Researcher: The target is a gamma-glutamylcyclotransferase family protein from an unclassified Thiomicrorhabdus, possibly just one domain of it.

Target sequence: MNLFTYGSLMFPEVWQRVVRGNYASRKAYVSGMRRFAVKDELYPAVVEGKVEDRVDGVLYGGLNESDLMLLDVFEGDQYVRQTVTVTLEGGETTQAEVYVFKAQFRNLLEDRDWDAGQFGLQYLQEFIQREKDNFDLSRID

Starting nanobody, numbered sequentially along the chain: QVQLVETGGGLVQPGGSLRLSCTASGFTIINYAMTWYRQAPGKQRELVAVIRKSGSRTNYTDSVRGRFTISRDNTKNMVYLQMNSLKPEDTAVYYCNVFLSESWGQGTQVTVSS

Here is the predicted structure of the unmutated complex.
């Protein structure tokens, strides 16, 4: 199973917290989708967009079933996996899964793109800390 | 002290059933996704099942889908794994854990043999 990522999972520091396997990654994009910042959150979401819309991201290949289950839990209930065609460097296309924001939560989207560069430089450590706080049992053993 | 204690393992014949229990103490499970893993001798620990904090969403690996059922009782602070139609390849130590936790309890041994 291939997975196209467009947000926090593009960053190794986040990816490695969730998955247990080791997967090759490649730059890719998906057409017909738009990425938005999520209100009061450090992470983005994508929804279906116009045919000319494009989201750049990272394609991970060959994910096993266990790691997909962990990713589904990590992404939570606001997202659903959907099969899309992604385009790789050089124009080759392949099928991949992408986490798409559910329509019922679209009111949580801000009318602005999510800035991956700013996230990596300024918010990555805060994002990781927030995720640790959400899942951290701080004193198990 | 935060602990997860697995119970309910044992020896069963192929085709039999067991119900595993996981009791949490020192924290409440209501805010966490919970998992069952297993580890057969000489193999790496593998994910078996996941239950989300809402209780309505569950996931299983293909090898156990349709035979195993994960459930939770937030009022008793417990997680369960109902194991039906057991096969010799299900023989392993079974572990309950919080999603993404790296700390493991002792587990409970399940042995399926004729």

Modeller: All structures and binding effects here are computed estimates that only experiments could confirm.

Researcher: The first trial is S101→H in the binder's CDR3, where serine grazes target I140. Would that hurt binding?

Modeller: No, likely no real effect. Histidine grazes target F135 instead, trading one marginal contact for another. The starting sequence remains the working design.

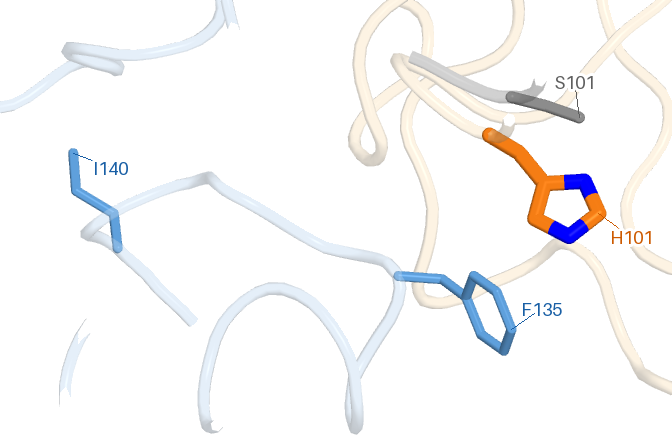
S101→H near target F135 and I140, with the old side chain gray, the new one orange and target residues blue. Each close-up shows one of several predicted models, with close polar atoms joined by dashes; some don't hold up in repeat predictions, and the text doesn't count them.

Researcher: CDR3's F99 packs against target L70, V73, F74 and F135. Does F99→I leave the target bound more firmly?

Modeller: No, far less firmly in the prediction, with no reliable binding pose. Isoleucine is hydrophobic too, but probably too short to span that patch. F99 stays.

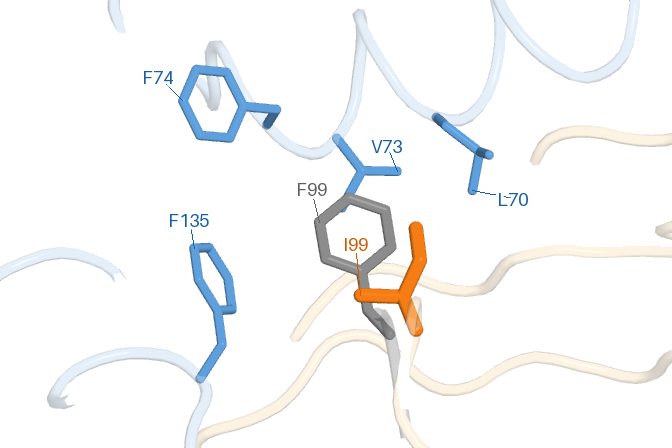
F99→I laid onto the earlier pose, with target L70, V73, F74 and F135.

Researcher: Should I worry about F99→W against that same patch?

Modeller: Yes, binding is predicted to worsen greatly, and the placement becomes uncertain. Tryptophan is still aromatic, but its double ring may be too bulky. It isn't kept.

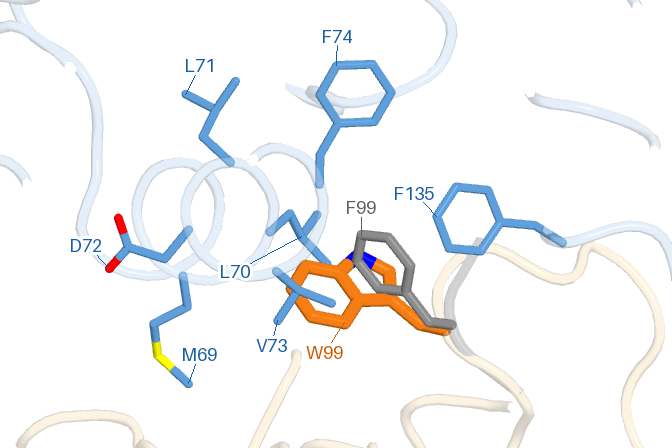
F99→W laid onto the earlier pose, with target M69 through F74 and F135.

Researcher: How would F99→R change the interaction there?

Modeller: It would weaken it sharply, by prediction, again without a dependable pose. Burying a charge among hydrophobic side chains is likely costly, so phenylalanine remains.

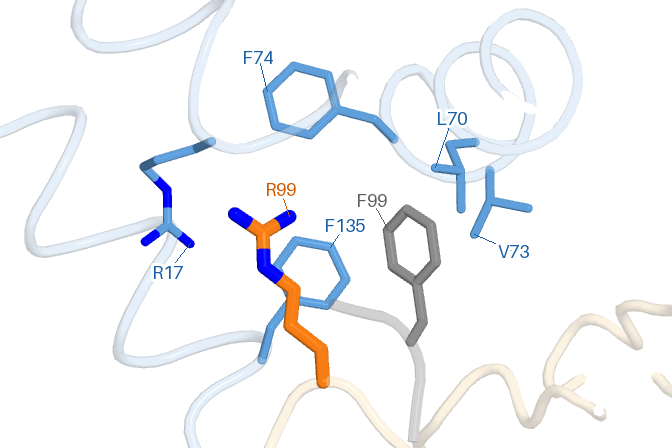
F99→R laid onto the earlier pose, with target R17, L70, V73, F74 and F135.

Researcher: In CDR2, R52 hydrogen-bonds to the backbone of target D72 and forms a salt bridge with target D77. Would R52→H hurt?

Modeller: No, it's predicted to help, actually. Histidine gives up both links and packs against target V73, while binder S54 gains a hydrogen bond to target D77. A compact ring may suit this hydrophobic edge better than a long charged chain. H52 enters the working design.

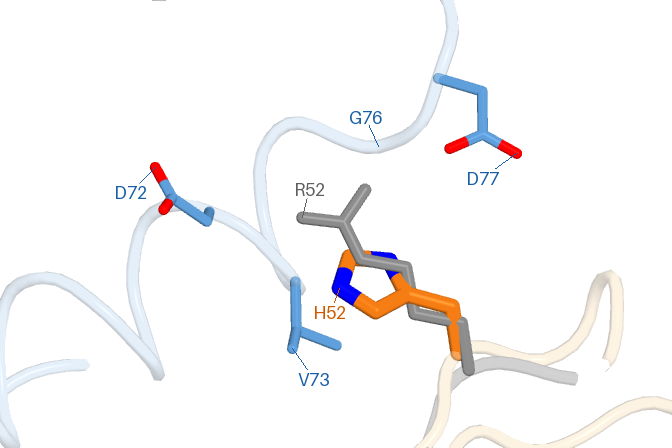
R52→H with target D72, V73, G76 and D77.

Researcher: CDR1's A33 only brushes target V73. Does A33→V give a firmer hold?

Modeller: No, the predicted hold is about the same, and valine makes the same faint contact. Shifts elsewhere may cancel out: binder Y32 gains contacts with target D136, for instance, while binder V2 and F27 lose target L137. Alanine stays.

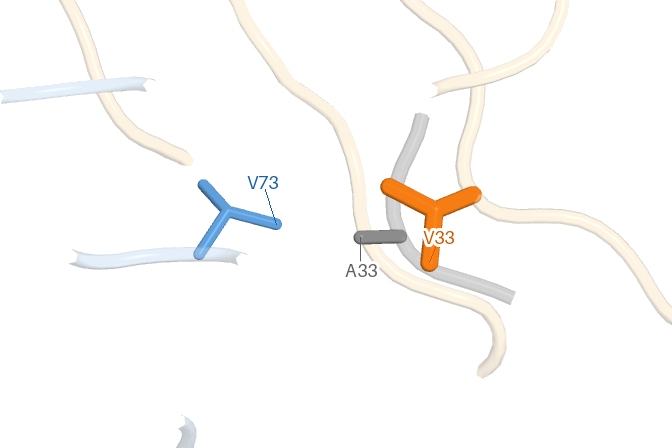
A33→V beside target V73.

Researcher: Could A33→G, removing that lightly touching methyl group, wreck binding?

Modeller: Yes, predicted binding is much worse, with no trustworthy pose. So faint a contact hardly explains that. Alanine and valine may both support the nanobody's local structure where glycine is too flexible. The change is dropped.

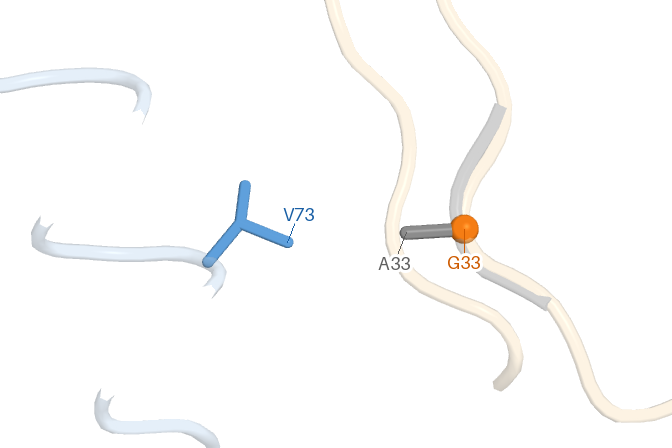
A33→G laid onto the earlier pose, beside target V73.

Researcher: What would F99→L do to the packing against target L70, V73, F74 and F135?

Modeller: Binding is predicted to weaken greatly, and no convincing pose emerges. Taken with isoleucine, tryptophan and arginine, this suggests the patch needs phenylalanine's size and flat shape, beyond simple hydrophobicity. F99 is retained.

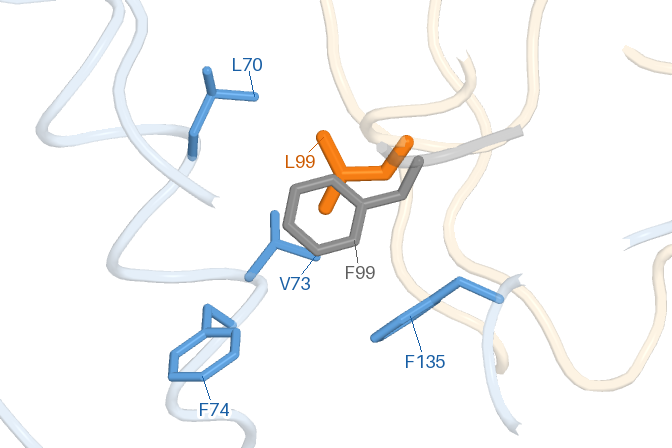
F99→L laid onto the earlier pose, with target L70, V73, F74 and F135.

Researcher: CDR1's Y32 now rests against target I140. Would Y32→R hurt?

Modeller: No, it should help, according to the prediction. Arginine only skims target N134 and I140, so direct contacts don't explain the gain. Its positive charge may suit a target loop carrying D136 and D141. R32 joins H52 in the working design.

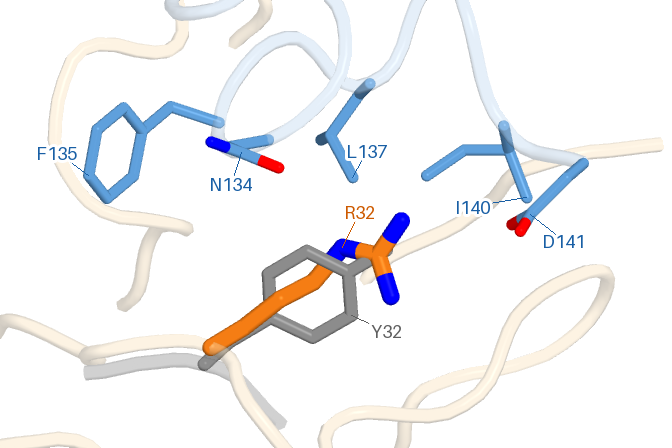
Y32→R with target N134, F135, L137, I140 and D141.

Researcher: G26, also in CDR1, lightly touches target I140. Is the target held more firmly with G26→T?

Modeller: No, about as firmly in the model. Threonine makes no lasting contact. Binder R32 gains a salt bridge to target D136 and binder K53 a hydrogen bond to target N134, but binder V2, F27 and V98 lose their packing on target L137. These may offset each other, and glycine stays.

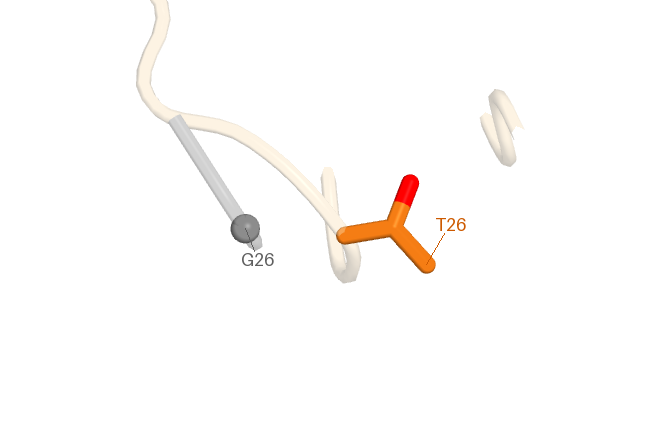
G26→T, with no target residue close enough to be drawn.

Researcher: H52 sits against target D72 and V73. Should H52→N worry me?

Modeller: Yes, binding is predicted to fall steeply, with no reliable placement. Asparagine offers neither histidine's ring surface nor arginine's reach and charge, which may be why it trails both. H52 stays.

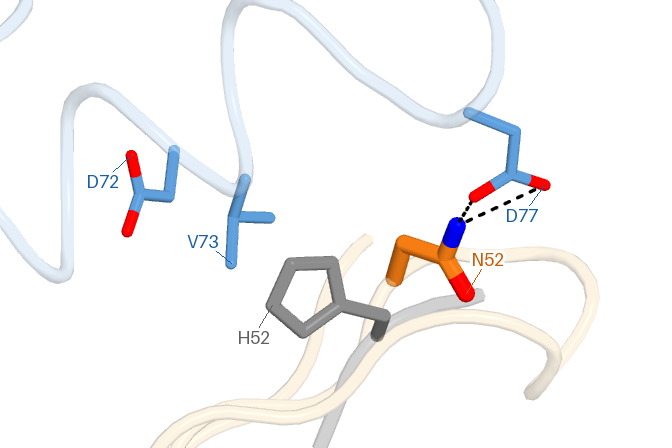
H52→N with target D72, V73 and D77.

Researcher: CDR1's F27 packs against target L137 and I140. How would F27→E change things?

Modeller: It would weaken predicted binding. Glutamate just grazes target D136 and L137, binder V2 and V98 lose target L137, and binder S54 loses its bond to target D77. An acid is probably a poor cover for hydrophobic residues next to an aspartate. F27 is kept.

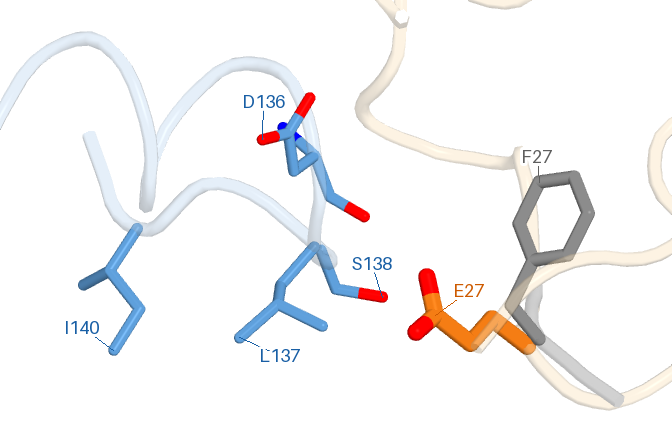
F27→E with target D136, L137, S138 and I140.

Researcher: CDR2's N59 lies against target M69. Would N59→D hurt?

Modeller: No, it's expected to help. Aspartate keeps that packing, though it sits near the like-charged target D72. Elsewhere, binder R32 forms a salt bridge with target D136 and binder K53 bonds to the backbone of target N134, while some packing on target L137 and the bond from binder S54 to target D77 disappear. Similar shifts brought no gain with G26→T, so the cause is unclear. The working design takes D59.

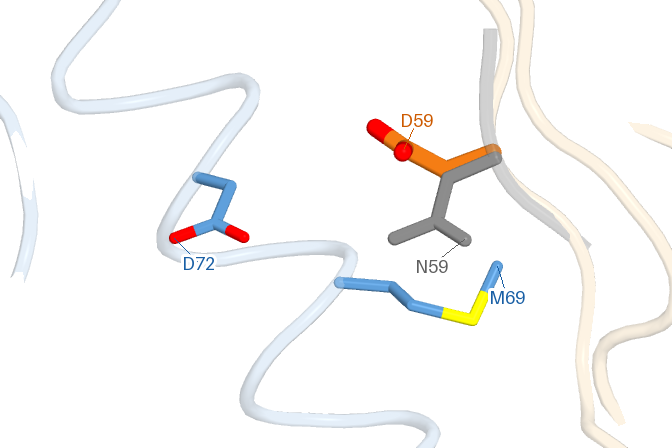
N59→D with target M69 and D72.

Researcher: CDR3's L100 packs against target L137. I'm curious whether L100→V tightens the hold.

Modeller: No, the predicted hold is far looser. Valine packs against target F135 and D136 instead, and binder R32 loses its salt bridge, hydrogen bond and packing with target D136. Leucine's extra reach may keep this target loop seated, so it stays.

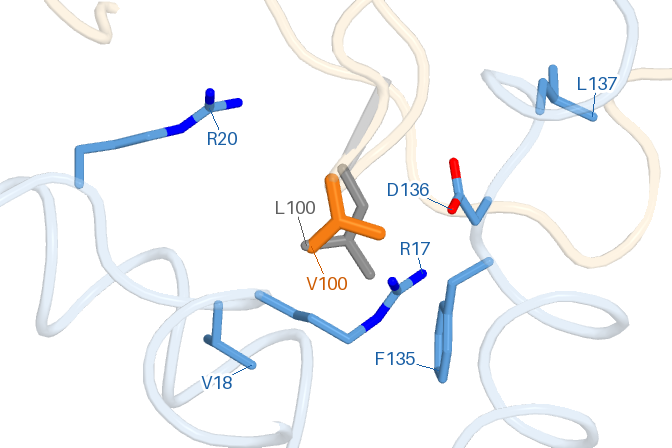
L100→V with target R17, V18, R20, F135, D136 and L137.

Researcher: CDR2's R57 now forms a salt bridge with target D72. Is R57→Q cause for concern?

Modeller: Yes, binding is predicted to worsen. Glutamine merely brushes target D77, and binder R32 again loses target D136. Removing the positive charge probably leaves target D72 and binder D59 close together with less to offset their repulsion. R57 remains.

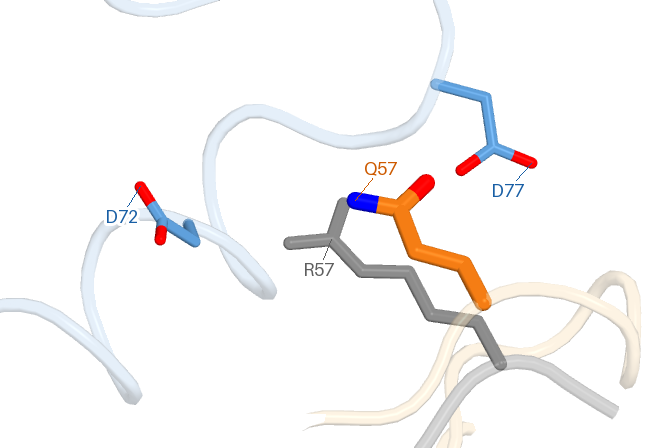
R57→Q with target D72 and D77.

Researcher: In the current working design, S101 grazes target I140 and D141. How would S101→H affect the interaction now?

Modeller: It would weaken it, the prediction says. Histidine finds no stable contact, binder F27 loses target I140, and binder R32 loses its salt bridge to target D136. The change was neutral in the starting design, so the bulkier ring may disturb an arrangement that has formed since. Serine stays.

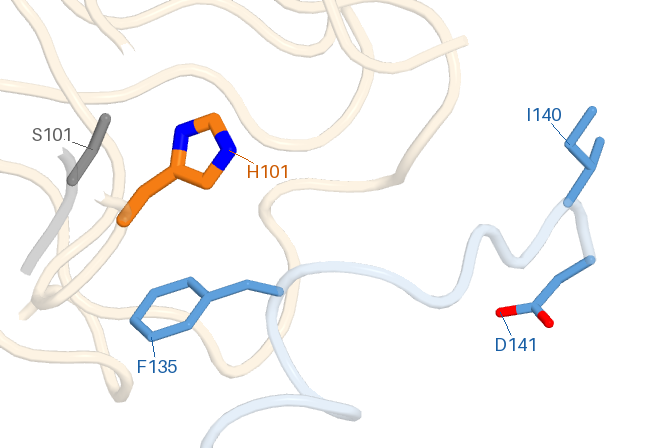
S101→H with target F135, I140 and D141.

Researcher: Which design is best overall?

Modeller: The one carrying Y32→R/R52→H/N59→D. It is predicted to bind far better than the start, with a confidently modelled interface.

Final sequence: QVQLVETGGGLVQPGGSLRLSCTASGFTIINRAMTWYRQAPGKQRELVAVIHKSGSRTDYTDSVRGRFTISRDNTKNMVYLQMNSLKPEDTAVYYCNVFLSESWGQGTQVTVSS

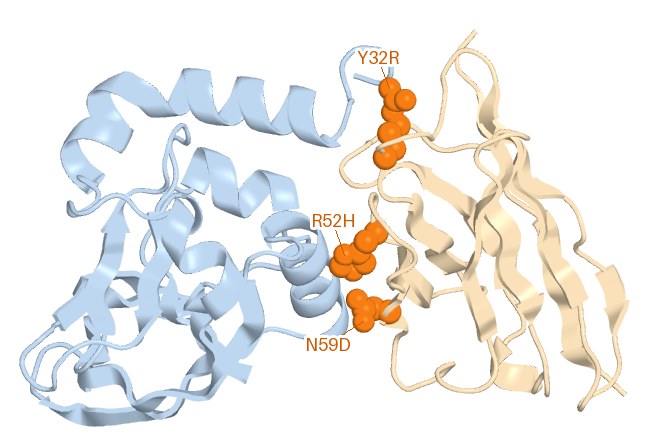
The final complex, with the target pale blue, the binder pale orange and the side chains that differ from the start as orange spheres.

Researcher: What does this target want from a binder?

Modeller: The predictions favor a hydrophobic center, with binder F99 against target L70, V73, F74 and F135. On the neighboring target loop, they favor large hydrophobic side chains: binder L100 on target L137, and binder F27 on target I140. Binder L47 and V50 also cover the target helix around M69, though neither was varied.

Around that center, they favor histidine at binder position 52 against target V73, and arginines at binder 32 and 57 facing target D136 and D72. Aspartate is preferred to asparagine at binder 59, for reasons the contacts leave open.

In the binder, the predictions argue against replacing F99, shortening L100, neutralizing R57, or placing glycine at 33, asparagine at 52 or glutamate at 27. Histidine at 101 is also disfavored once the three retained changes are present.